# Antibody Fv design against a Flavobacteriaceae DUF4375 domain-containing protein

This site on a DUF4375 domain-containing protein from Flavobacteriaceae mixes tyrosines and small nonpolar residues with many carboxylates. A binder has to cover the nonpolar surface without stripping those acids of water and leaving them unpaired.

Target sequence: MENLISKALKKEQNAIIEITKFPDGGAAGYYDLGYILTQIIYRIGENDFYKILKEIPKSERNGFEELIAVGLEYGDNDYNGEMDNKRIETEFPKLFEILNK

Starting Fv: VH: EVQLVESGGDLVKPGGSLKLSCAASGFTSDKSYDSWVRQTPDKRLEWVATINDRGDEIYYPDTVKGRFTISRDNAKNTLYLQMSSLKSEDTAMYYCTRWVIIYGERFHEEAYWGQGTSVTVSS VL: NIMMTQSPSSLAVSAGEKVTMNCKSSQSLLKFGSGLNFLAWYQQKPGQSPKLLIYWASTRASGVPDRFTGSGSGTDFTLTISSVQTEDLAVYYCHQYLDAGDWTFGGGTKLEIK

None of these antibodies was made or assayed, and all structures and outcomes are computed. H: and L: mark the heavy and light chains, each numbered sequentially, and unprefixed residues belong to the target. Each round modified the parent, the best design up to that point.

Round 1. H:K31D + H:Y33F was strongly disfavored by the calculation. In the parent's CDR-H1, H:K31 formed a salt bridge with D24, while H:Y33 hydrogen-bonded to D24 and the G26 backbone. The variant could not be placed reliably, so its contacts are unknown. Putting an acid near D24 while removing a hydroxyl probably left that carboxylate poorly matched.

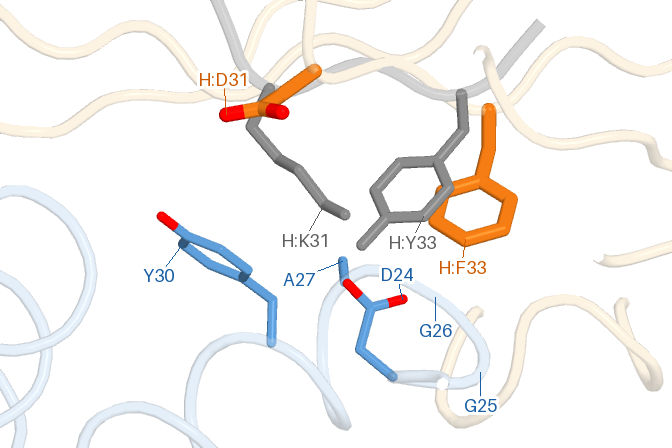
H:K31D + H:Y33F near D24, G26 and Y30, with old side chains gray, new ones orange and target residues blue. In every panel, a dashed line is a polar contact in that particular model; some don't hold up in repeat predictions, and the text doesn't count them.

Round 2. Predicted binding was greatly reduced by H:Y33V + L:G33S + L:Y97F. Valine only grazed G26, giving up the tyrosine's hydrogen bonds, and H:I101 lost contact with A27. L:S33 added a hydrogen bond to D32 and contact with Y35, while L:F97 stayed against A27. The missing CDR-H1 tyrosine seemed the likeliest cause.

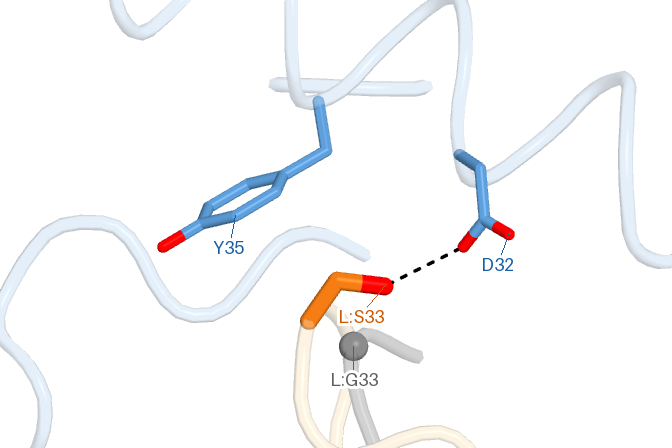
L:G33S beside D32 and Y35.

Round 3. H:Y33W + H:Y103R was predicted to be beneficial and became the parent. Tryptophan lost the G26 backbone bond but still hydrogen-bonded to D24, and its larger ring reached A27 and Y30. In CDR-H3, arginine turned a hydrogen bond with E65 into a salt bridge, though packing against E66 and A69 and the H:G104 bond to R87 were lost. Broader burial, charge pairing or both could explain the gain.

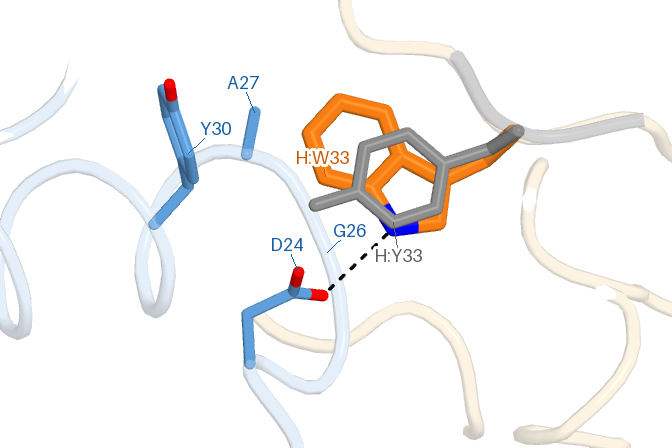
H:Y33W with D24, G26, A27 and Y30.

Round 4. L:S34V + L:G35K + L:D99Y left predicted binding essentially unchanged, and the parent stayed. In CDR-L1, valine nestled among Y31, Y35 and Y74, and lysine reached D76, G81 and E82, where serine and glycine had offered little. L:Y99 remained peripheral. The contacts do not explain why the added surface brought no benefit.

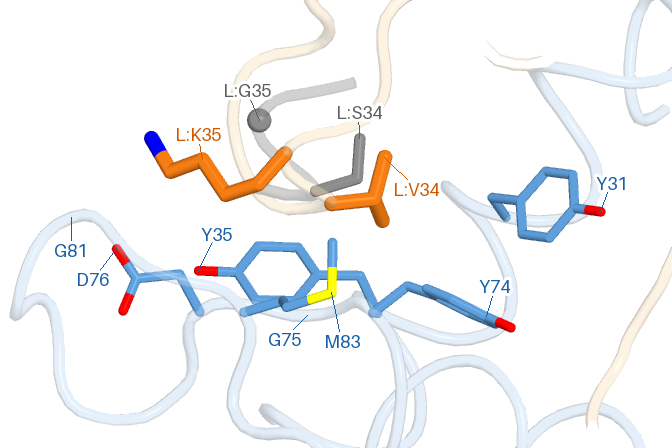
L:S34V + L:G35K among Y31, Y35, Y74, D76 and G81.

Round 5. The calculation disfavored H:K31Y + H:W33I. H:Y31 exchanged the D24 salt bridge for hydrogen bonds to D24 and the G26 backbone. Isoleucine retained only G26 among the tryptophan's partners, suggesting that a nearby tyrosine could not make up for the indole's breadth and NH donor.

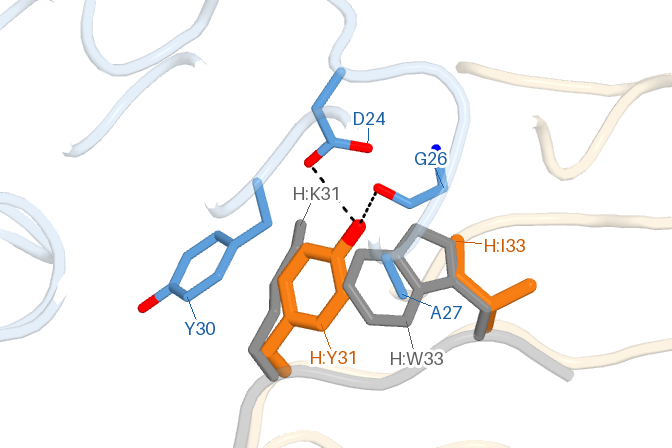
H:K31Y + H:W33I facing D24, G26, A27 and Y30.

Round 6. L:G33S + L:F38Y + L:L98F was predicted to be deleterious. Serine kept the backbone bond to D76 and again engaged D32 and Y35, while L:F98 merely brushed A28, as leucine had. L:Y38 held A28 and Y31 but lost A27, and H:R103 lay less closely against E65. A hydroxyl may have been costly on this nonpolar patch, but no replacement was isolated.

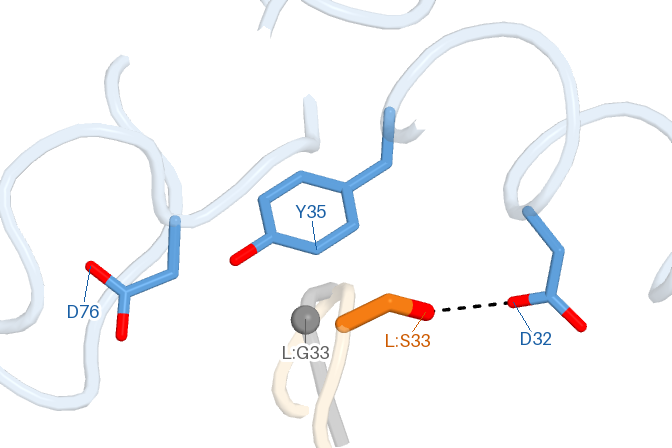
L:G33S with D32, Y35 and D76.

Round 7. With H:K31N + H:R106K, predicted binding was reduced. Asparagine traded the D24 salt bridge for hydrogen bonds to Y30 and E66. In CDR-H3, lysine still lay against E73 but lacked arginine's hydrogen bond to N85, perhaps because its amine cannot span partners as a guanidinium can.

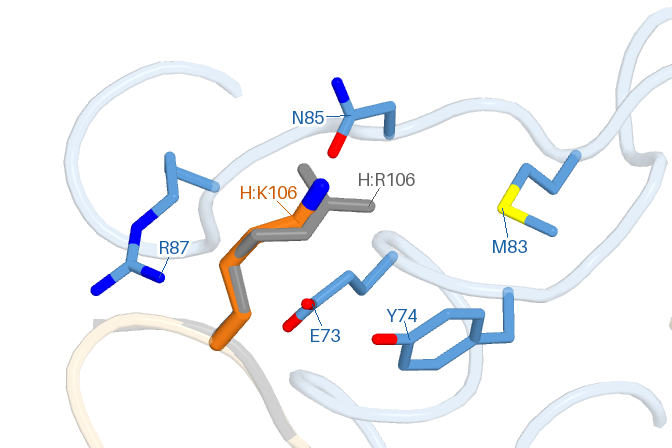
H:R106K near E73, N85 and R87.

Round 8. H:Y59F + H:R106N + L:F38Y was disfavored by the calculation. H:F59, like the tyrosine, hardly met G25. H:N106 hydrogen-bonded to E73 instead of N85, and L:Y38 again lost A27. Either loss may have mattered, since each had appeared in an earlier disfavored variant.

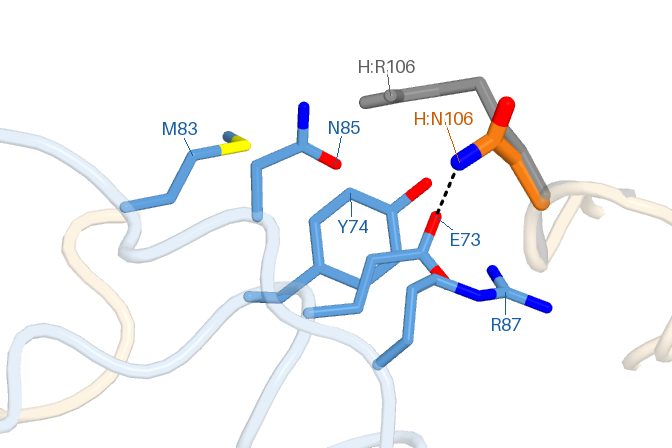
H:R106N near E73, Y74 and N85.

Round 9. Predicted binding was reduced by H:F107L + L:K31G + L:F38M. Leucine preserved the backbone bonds to E73 and Y74 but no longer covered A69. Glycine removed the D32 salt bridge, methionine missed A27, and H:R106 let go of N85. New backbone hydrogen bonds to D32 and R87 apparently did not compensate for the lost rings and charge pair.

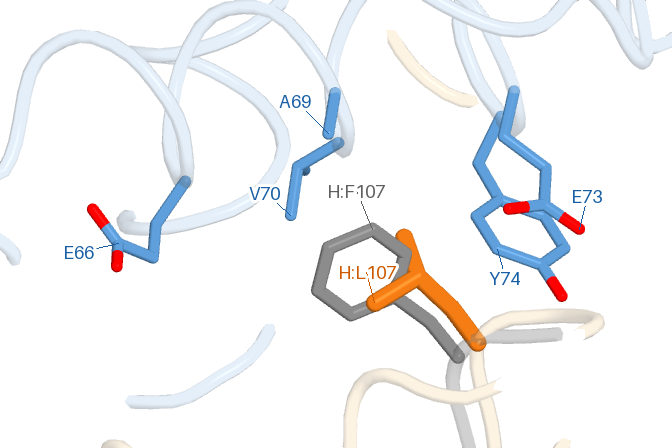
H:F107L against A69, V70, E73 and Y74.

Round 10. H:E105D + L:L98H + L:D99T was predicted to be roughly neutral and was not kept. H:E105 bonded to R87 through its backbone, which aspartate could also do. Both CDR-L3 positions had little or no target contact before or after, which probably explains their tolerance.

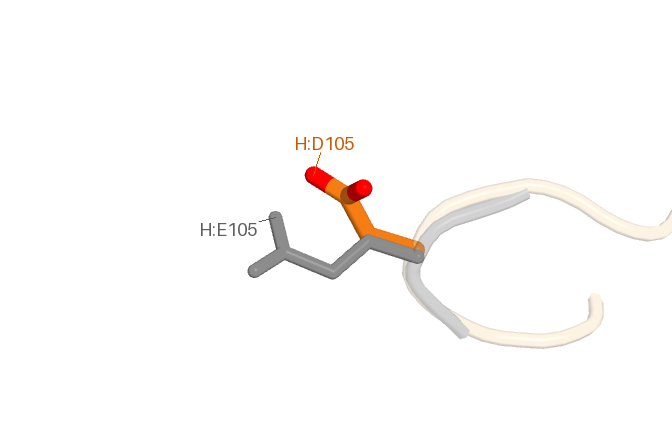
H:E105D, with no target residue close enough to be drawn.

Round 11. H:Y59D + H:R103Q + L:G101P was predicted to be deleterious. Glutamine gave up the E65 salt bridge and only skimmed E66 and A69. Neither H:D59 nor L:P101 made lasting contact. The lost charge pair was the most visible explanation, although an extra acid or a stiffer loop could also have hurt.

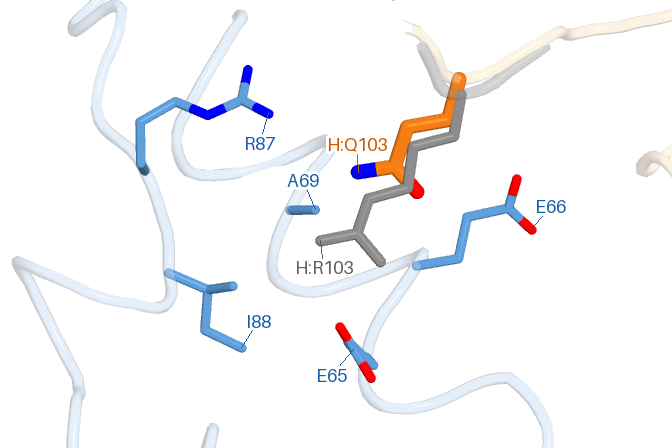
H:R103Q with E65, E66 and A69.

Round 12. The calculation favored H:E57D + L:S34V + L:G35K, which became the parent. The CDR-L1 pair covered much the same surface as in round 4, with L:K35 now also meeting M83 and bonding backbone to backbone with Y74. In CDR-H2, aspartate kept P23 and the G25 backbone bond, lost the D24 backbone bond and remained near that residue's negative charge. Comparison with round 4 pointed to H:E57D or the absence of L:D99Y, though the shorter acid's own contacts showed no clear advantage.

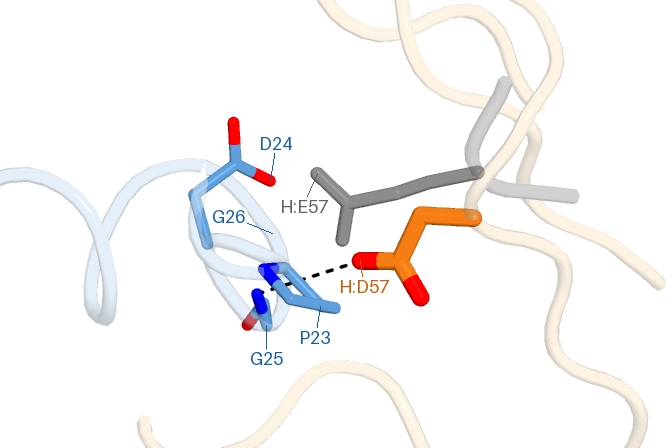
H:E57D beside P23, D24, G25 and G26.

Round 13. H:W33Y + L:V34S reduced predicted binding. Tyrosine recovered the G26 backbone bond but lost Y30. Serine made only faint contact with the tyrosines that had surrounded valine, and L:K35 lost its bond to Y74. This suggested that nonpolar bulk mattered at one or both positions.

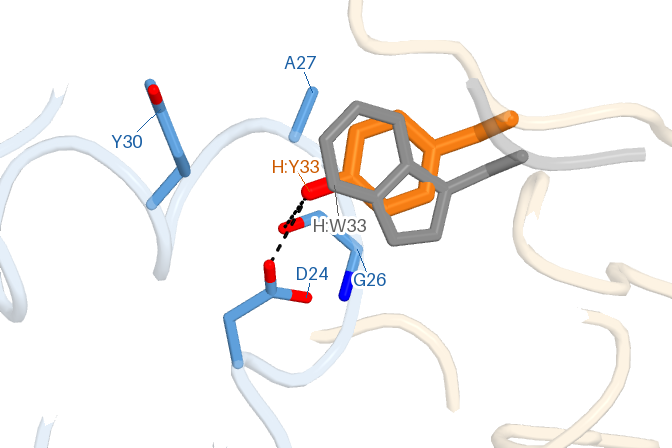
H:W33Y with D24, G26, A27 and Y30.

Round 14. H:D57N + L:Y97F + L:A100S was disfavored by the calculation. Asparagine removed the like-charge pairing with D24 and moved its hydrogen bond from the G25 backbone to that of D24. H:R54 left the K21 backbone for a salt bridge with D24, L:S100 bonded to G25, and L:F97 stayed marginal. H:F107 lost E66, but these mixed changes offered no clear explanation.

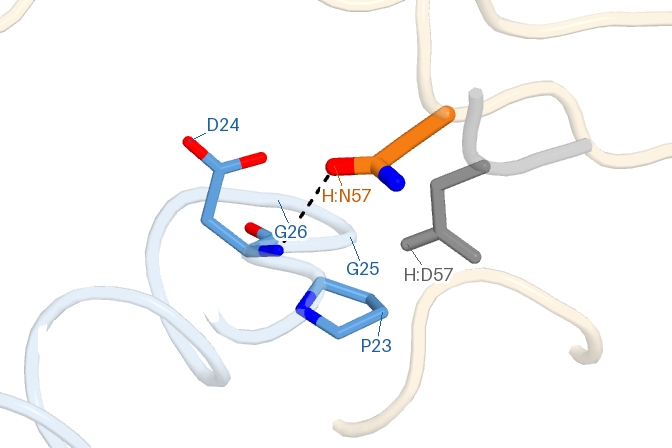
H:D57N beside P23, D24 and G25.

Round 15. Predicted binding was improved by H:K31N + H:G104T + L:L98K, and all three were kept. Asparagine stayed against Y30 without the D24 salt bridge, H:T104 made no stable contact, and L:K98 only grazed A28. The contacts do not account for the gain. The result did suggest that this salt bridge was dispensable and that H:R106K had been the liability in round 7.

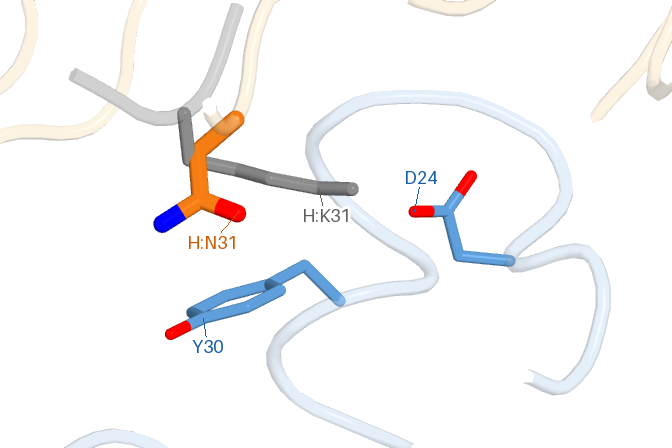
H:K31N with D24 and Y30.

The round 15 design was the best overall, with predicted binding greatly improved over the start and a confidently modelled interface. It carried H:K31N + H:Y33W + H:E57D + H:Y103R + H:G104T + L:S34V + L:G35K + L:L98K.

Final Fv: VH: EVQLVESGGDLVKPGGSLKLSCAASGFTSDNSWDSWVRQTPDKRLEWVATINDRGDDIYYPDTVKGRFTISRDNAKNTLYLQMSSLKSEDTAMYYCTRWVIIRTERFHEEAYWGQGTSVTVSS VL: NIMMTQSPSSLAVSAGEKVTMNCKSSQSLLKFGVKLNFLAWYQQKPGQSPKLLIYWASTRASGVPDRFTGSGSGTDFTLTISSVQTEDLAVYYCHQYKDAGDWTFGGGTKLEIK

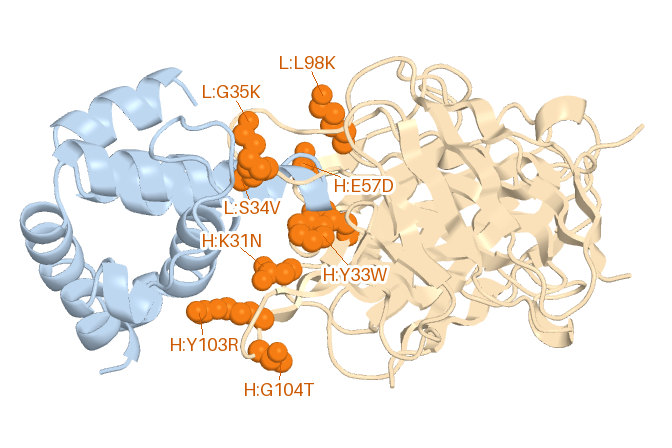
The final complex, with the target pale blue, the binder pale orange and side chains that differ from the start as orange spheres.

The predictions favored a large aromatic hydrogen-bond donor, H:W33, over D24, G26, A27 and Y30. They also favored designs with nonpolar cover on the helices: H:F107 over A69, V70 and Y74, H:I101 and L:F38 against Y31, and L:V34, L:L36 and L:W56 against Y31 and Y74. Around this core, the favored designs paired H:R103 with E65, H:R106 with E73 and N85, and L:K31 with D32, while L:K35 lay along the loop from D76 to M83.

Charge matching alone was an unreliable guide, since the best design had neutral H:N31 and kept acidic H:D57 near D24. Although replacements were always tried in groups, the predictions argued against smaller side chains in place of H:W33, against replacing the CDR-H3 arginines or H:F107, and against changing L:F38 or removing the charge of L:K31.